# Nanobody replacements at the surface of DNA protection during starvation protein

The target is DNA protection during starvation protein from Alphaproteobacteria.

Target sequence: MAVALKGLTDNARKTSISELNARLADSIALALAVKQAHWNVKGRNFIAVHELFDALHNNLRADIDIFAERVQQLDGVAVGTAEKVAQGSTLKEYPTDLTKAEDHIRALCERYRDHGEKLRAAIDATDEAGDADTVDIFTAASRSVDKDLWFMESHLE

Starting nanobody, numbered sequentially along the chain: QVQLQESGGGLVQPGGSLRLSCAASGFTGSFFVSSWVRQAPGEGREWVSSINDRTGSTYYADSVKGRFTIARDNVKNTLYLLMDSLKSDDTAVYYCARMAWLSSGRVDFYWGQGTQVTVSS

Computed backbone of the complex, before any changes:
């Protein structure tokens, strides 16, 4: 049974579903990139960096669930299959031949920066459409991504 | 608000010792990985040592193995780095970095402000 949300226009619902599914695809692609780094990082700092990548993945999983659940609350279909993520994600393909922790961190930082920019654009689009609750969701995700990016970048300074 | 504050840095002669501390304030959760990272002037940051806060397992960069010891006091939420047999190459700002579980189920990351260690003859 669909849940009617008071104060949302049909246009706002459709805009929010579109933006949520776009950022869902990006978040899933990024979570897989973090796991690629986790599995393939080598070297003496392996354990500390390995745990860092698991922590990053954990935070993306939380955002993934929040985005998908909001799509359901808006009476949409959350779309996260591998084929649809590959078609819909805007993130640059993650290299499969990296091993050094620094190389993985630099590659992840690049994609986190792009993801953060897309989250900020999604804030603007959903704000214009009038869905304040989805704006709040993207704002929280944007701050989480920015904090995680900052922590990674601090290792490279 | 969680804050990490390093202390114990200073000027020391080669062969000397220092103990760095990283005190955590405003924290009631659980750290699960804690690290020391250093940065010499004009260089990138270099990982020094880590401890798994849950198991106590410790890890060291080759450049400090046998000379440095990482430890922590769970009661005080304080991370330590005991540095022995210091060399001029150990001159750097030393930072602590810690990963913690939040009550929300998310992980957060904390980075201290750094403490200067200077080893000069």

All structures and binding changes described here are computational predictions, and none has been observed in an experiment.

## CDR3 and its neighbors against the target's helices

Q: How does the starting nanobody, the first parent, respond to Val107→Leu in CDR3?

A: Predicted binding is greatly reduced. Val107 rests against the target's Ala55, and its backbone forms a hydrogen bond with the target's Asn59. The mutant has no reliable modelled complex, so the reason can only be inferred: the longer leucine may not fit while the backbone stays close enough for that bond. Valine stays.

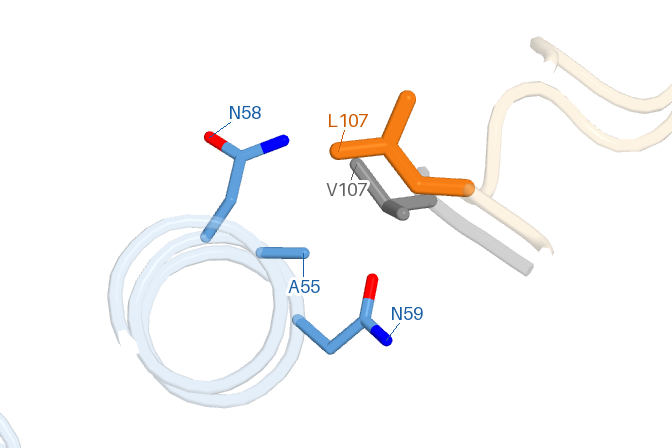
Val107→Leu near target Ala55, Asn58 and Asn59, with the old side chain in gray, the new one in orange and target residues in blue. Here and below, any dashes link polar atoms that lie close in one sampled model; the description keeps to bonds found in a majority of the models.

Q: What does Trp101→Ser do, in the same loop?

A: It is predicted to weaken binding. The parent's tryptophan lies against the target's Asn58, while the serine mutant cannot be placed with confidence. Exchanging a broad aromatic ring for a small polar group may remove that contact or some support for the loop's shape. The parent is kept.

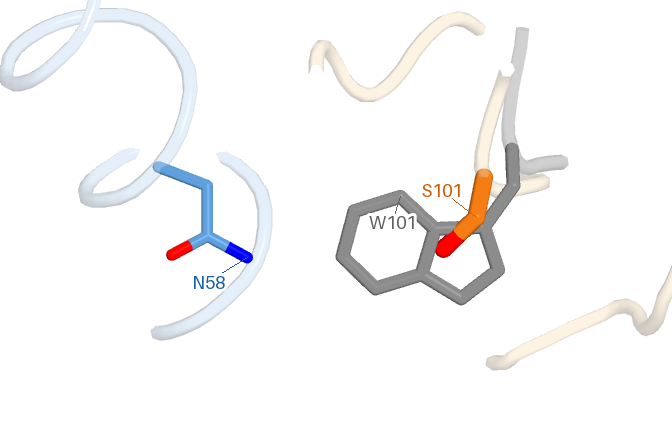
Trp101→Ser beside target Asn58.

Q: What follows from Ser50→Phe + Arg106→Tyr, in CDR2 and CDR3?

A: Predicted binding is reduced. Ser50 only grazes the target's Ala48, but Arg106 is well connected. It forms a salt bridge with target Asp63, hydrogen bonds with Ser144 and the backbone of Asn59, and lies along Asn59 and Ala62. The mutant's contacts are uncertain. Tyrosine cannot supply the positive charge, a plausible cause, although the added bulk at position 50 could also matter. Neither replacement is kept.

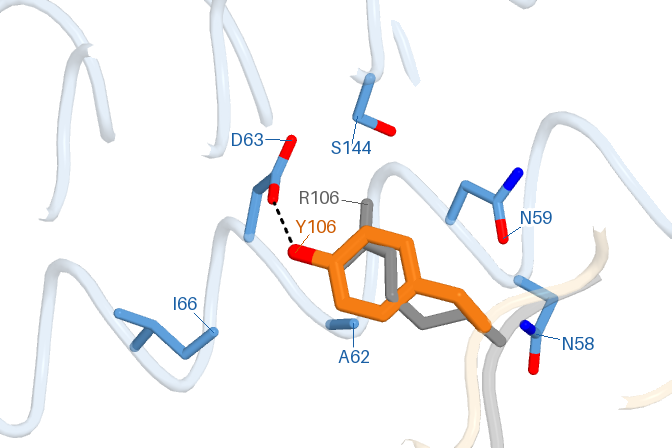
Arg106→Tyr among target residues including Asn59, Ala62, Asp63 and Ser144.

Q: How does the CDR3 mutant Ala97→Tyr + Phe109→Tyr compare with the parent?

A: Its predicted binding is reduced. Ala97 touches the target's Phe151, and Phe109 sits in a largely hydrophobic patch formed by target Leu52, Ala55, Leu56, Asp148 and Phe151. No dependable arrangement emerges for the mutant. A ring at 97 may cause crowding, or a hydroxyl at 109 may be costly to bury, but the two effects cannot be separated. Both replacements are dropped.

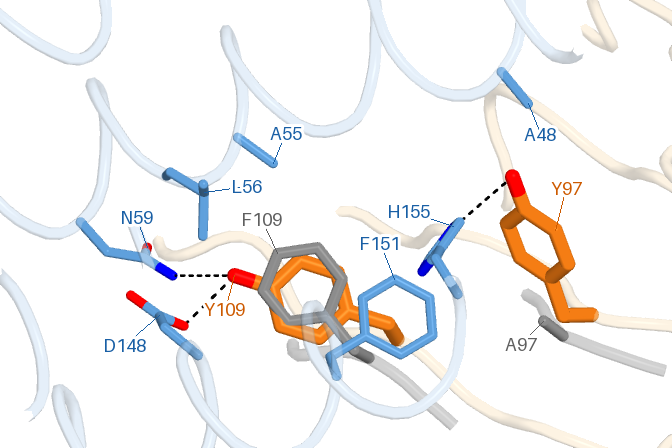
Ala97→Tyr + Phe109→Tyr with target residues including Ala55, Leu56, Asp148 and Phe151.

Q: What happens with Val33→Ile + Asp108→Trp, in CDR1 and CDR3?

A: The pair is predicted to weaken binding sharply. Val33 contacts the target's Glu51, while Asp108 lies against the target's Lys147 and forms a salt bridge with it. How the mutant would sit is unclear. Losing that charge pair to a bulky neutral ring seems the likelier cause, though isoleucine is not tested alone. The parent stands.

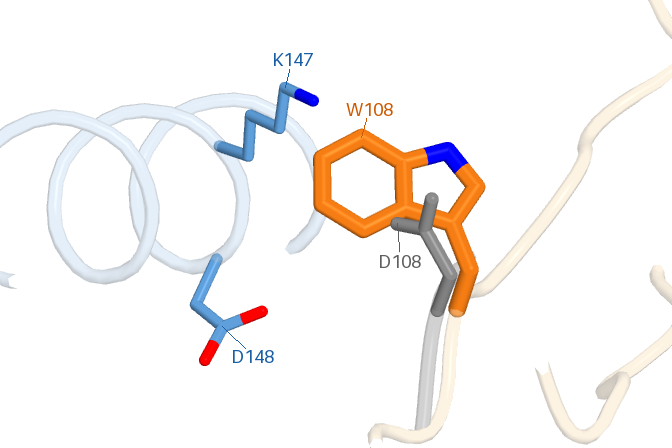
Asp108→Trp next to target Lys147 and Asp148.

Q: What is the effect of the adjacent replacements Asp108→Gln + Phe109→His?

A: Predicted binding is greatly reduced, and the model finds no convincing placement. Glutamine lacks the charge that pairs with target Lys147, and histidine offers a smaller, more polar ring to the patch around target Leu52 and Leu56. Either change could be responsible, and neither is carried forward.

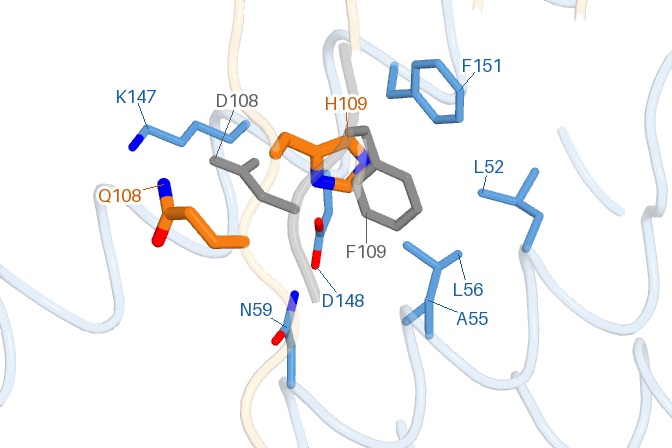
Asp108→Gln + Phe109→His with target residues including Leu52, Leu56, Lys147 and Phe151.

## CDR2 and CDR3 near target Glu51 and Asn58

Q: How does Asn52→Arg + Trp101→Tyr fare?

A: Predicted binding is improved. In CDR2, the binder's Asn52 hardly reaches the target's Glu51, whereas the longer, positive arginine lies against it and forms a salt bridge. Tyr101 gives up tryptophan's contact with target Asn58 and makes no consistent contact of its own. Elsewhere, the binder's framework Trp111 gains a hydrogen bond to target Ser154. The new charge pair is a possible explanation, but this mutant cannot assign credit to either replacement. It becomes the parent, carrying both.

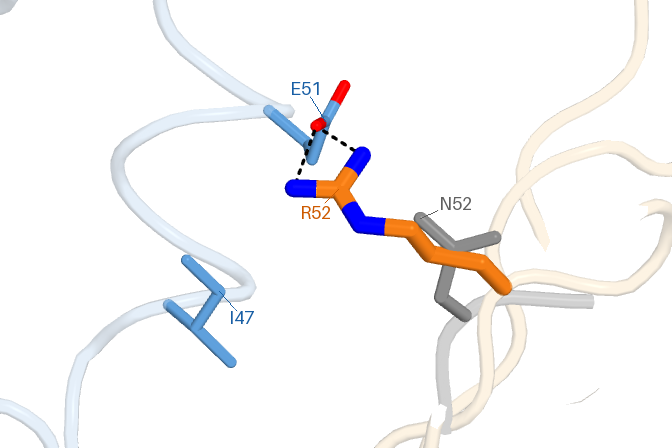
Asn52→Arg near target Ile47 and Glu51.

## CDR3 at the patch around target Leu56 and Phe151

Q: What does Phe109→Ala do to this parent?

A: A large reduction in binding is predicted. The parent's ring contacts target Leu52, Ala55, Leu56 and Phe151. The mutant yields no trustworthy complex, but a lone methyl group would presumably leave much of this nonpolar surface uncovered. Phenylalanine is retained.

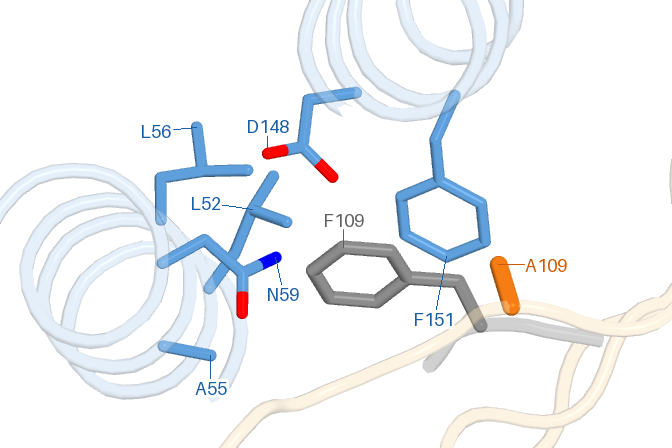
Phe109→Ala with target residues including Leu52, Ala55, Leu56 and Phe151.

Q: What about Asp108→Glu + Phe109→Leu?

A: Predicted binding is greatly reduced, even though one position stays acidic and the other hydrophobic. The new contacts cannot be established. Glutamate's extra length might misalign the salt bridge to target Lys147, and leucine might fit the hydrophobic patch poorly. The pair is discarded.

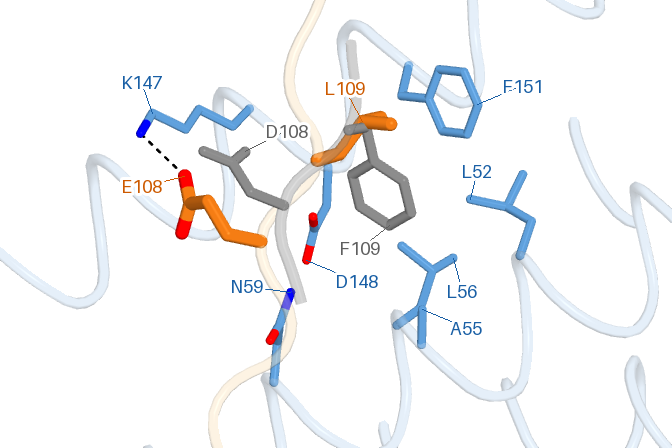
Asp108→Glu + Phe109→Leu beside target residues including Leu52, Leu56, Lys147 and Phe151.

Q: What does Phe109→Leu do on its own?

A: It too is predicted to weaken binding greatly, again without a well-defined complex. Leucine is therefore enough for a large loss, which leaves the effect of Glu108 unknown. Hydrophobicity alone seems insufficient here: the patch may need the size and flat shape of a ring, perhaps to meet target Phe151. The parent keeps Phe109.

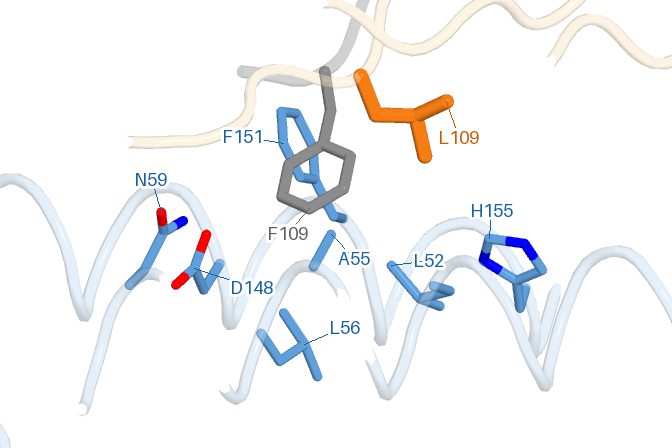
Phe109→Leu among target residues including Leu52, Ala55, Leu56 and Phe151.

## CDR1 and CDR2 near target Ala48 and Glu51

Q: What is the result of Ser35→Tyr in CDR1?

A: This replacement is predicted to strengthen binding. Serine makes only a glancing contact with target Ala48. Tyrosine settles against target Ala48 and Phe151 and forms a hydrogen bond with His155, suggesting that its ring fills spare room while its hydroxyl finds a polar partner. The binder's Trp111 also gains contact with target His155 but loses its hydrogen bond to Ser154. Tyr35 joins the parent.

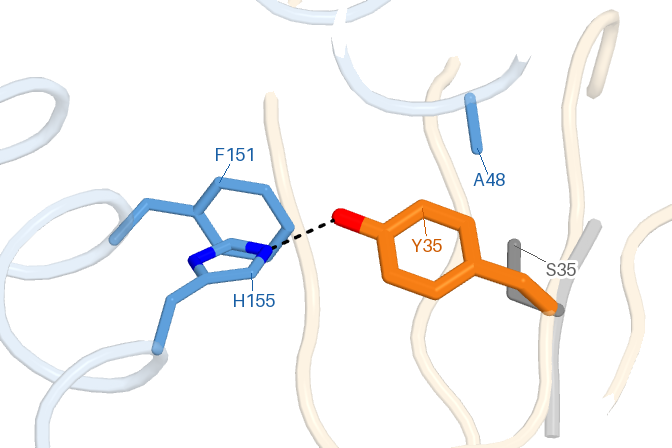
Ser35→Tyr with target Ala48, Phe151 and His155.

Q: What happens when Arg52→Asn restores the starting residue in CDR2?

A: Predicted binding is essentially unchanged. The salt bridge to target Glu51 disappears, asparagine makes no lasting contact, and the binder's Phe109 loses touch with target Asp148. The bridge thus appears to add little, at least with Tyr35 present. Tyr101 may have contributed to the earlier paired gain, though its contacts do not explain how. The parent retains Arg52.

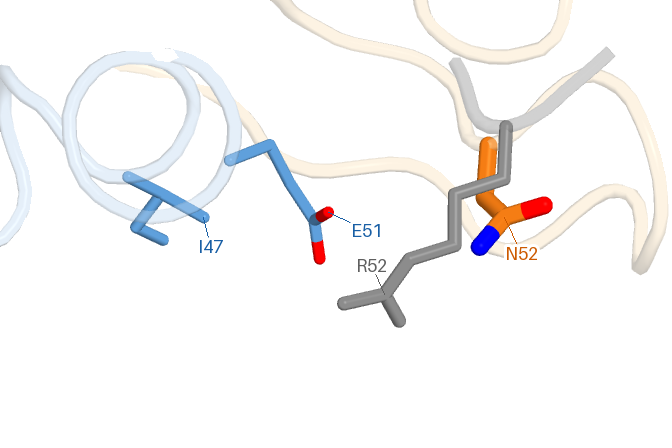
Arg52→Asn near target Ile47 and Glu51.

## The binder's side chains around target Glu51 and Leu52

Q: How does Phe109→Trp in CDR3 compare with the parent?

A: Predicted binding is reduced. Tryptophan keeps the contacts with target Leu52, Ala55, Leu56, Asp148 and Phe151, preserves a backbone hydrogen bond to Lys147, and now also leans on that lysine. However, the binder's Trp111 loses contact with target His155. The larger ring may shift its surroundings, although the contacts do not fully explain the loss. Phe109 stays.

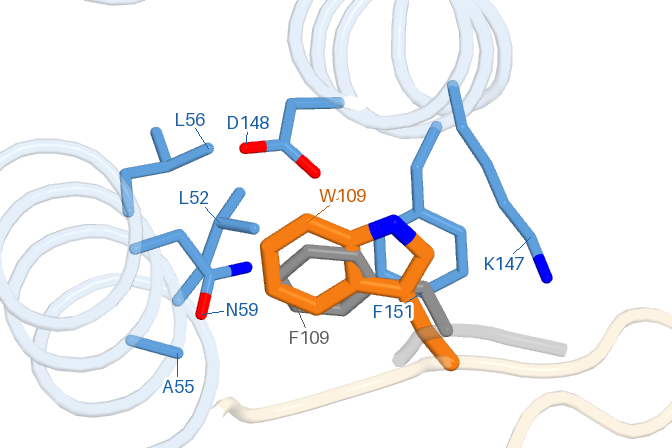
Phe109→Trp with target residues including Leu52, Leu56, Lys147, Asp148 and Phe151.

Q: What comes of Val33→Ile + Met99→Asn, in CDR1 and CDR3?

A: Together they are predicted to weaken binding greatly. Isoleucine touches target Glu51 just as valine does. Met99 lies against target Glu51 and Leu52, whereas the shorter, polar asparagine only brushes Leu52 and Phe151. The binder's Arg45 gains contact with target His155. Lost methionine packing is the likelier cause, but isoleucine appears only in pairs that fare badly and cannot be cleared. Neither is kept.

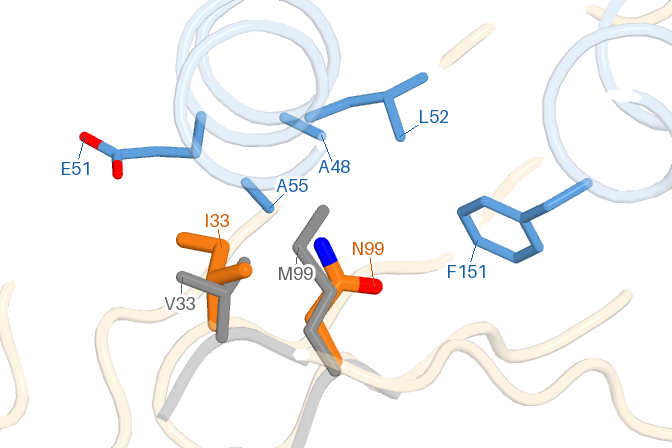
Val33→Ile + Met99→Asn with target Ala48, Glu51, Leu52, Ala55 and Phe151.

Q: What does Met99→Arg do?

A: Predicted binding is sharply reduced. Arginine might seem a natural partner for target Glu51, but methionine also covers the nonpolar target Leu52, and the mutant cannot be positioned reliably. Both replacements tried at 99 fit the inference that this site prefers a hydrophobic chain to a polar or charged one. Methionine remains.

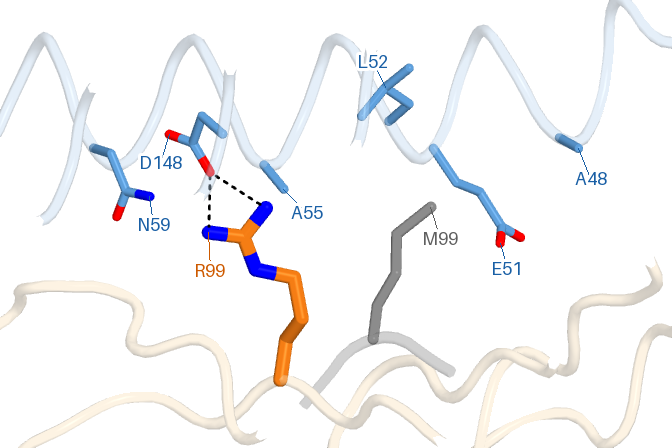
Met99→Arg among target residues including Glu51, Leu52, Ala55 and Asp148.

## CDR1 beside target Ile47, Ala48 and Glu51

Q: How does the parent respond to Val33→Phe?

A: Its predicted binding is improved. Valine contacts only the target's Glu51, while phenylalanine keeps that contact and extends to Ile47 and Ala48. The ring probably helps by covering nonpolar helix surface beyond valine's reach. Phe33 is carried forward.

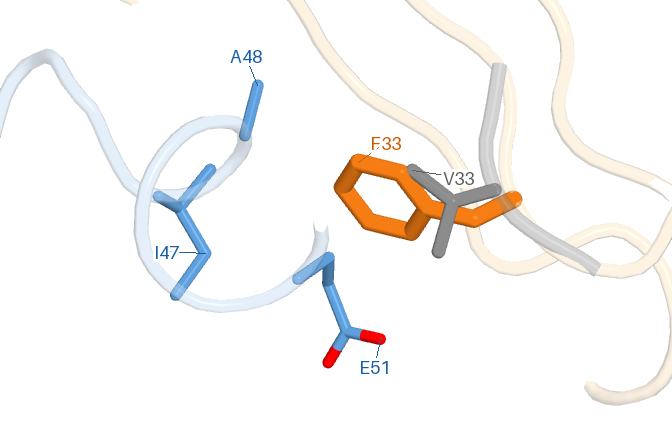
Val33→Phe with target Ile47, Ala48 and Glu51.

Q: What is the effect of Phe33→Leu?

A: Leucine is predicted to weaken binding. It still meets target Ala48 and Glu51 but no longer Ile47, and added contact between the binder's Arg52 and target Glu51 does not make up the difference. This supports the inference that reaching Ile47 matters, since neither valine nor isoleucine reaches it either. The parent keeps Phe33.

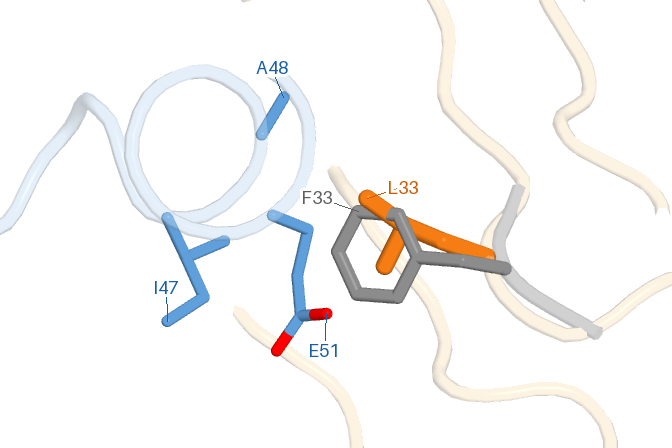
Phe33→Leu with target Ile47, Ala48 and Glu51.

## The interface as a whole

The best design carries Val33→Phe + Ser35→Tyr + Asn52→Arg + Trp101→Tyr. Its predicted binding is greatly improved over the starting nanobody, and its interface is modelled with confidence.

Final sequence: QVQLQESGGGLVQPGGSLRLSCAASGFTGSFFFSYWVRQAPGEGREWVSSIRDRTGSTYYADSVKGRFTIARDNVKNTLYLLMDSLKSDDTAVYYCARMAYLSSGRVDFYWGQGTQVTVSS

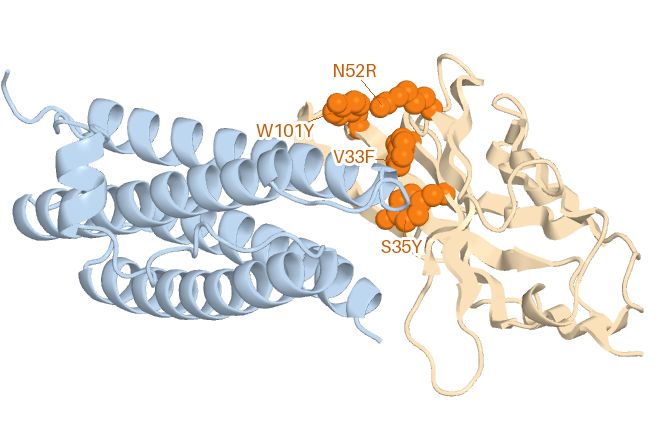
The final complex, with the target in pale blue, the binder in pale orange and the side chains that differ from the start as orange spheres.

The predictions favor a hydrophobic center, with the binder's Phe109 against target Leu52, Ala55, Leu56 and Phe151, flanked by Met99 and a compact Val107. They also favor aromatic side chains in CDR1: Phe33 to reach target Ile47, and Tyr35 to cover Ala48 and form a hydrogen bond with His155.

Around this center, the favored designs keep Arg106 paired with target Asp63, Asp108 paired with target Lys147, and a small Ala97, although these positions are changed only in double mutants. Framework Trp111, never varied, covers target Trp150, Phe151, Ser154 and His155. An aromatic residue at 101 appears preferable to serine, while the charge at 52 seems optional.

The predictions argue against leucine at 107, polar or charged side chains at 99, and exchanging Phe109 for alanine, leucine or the larger tryptophan.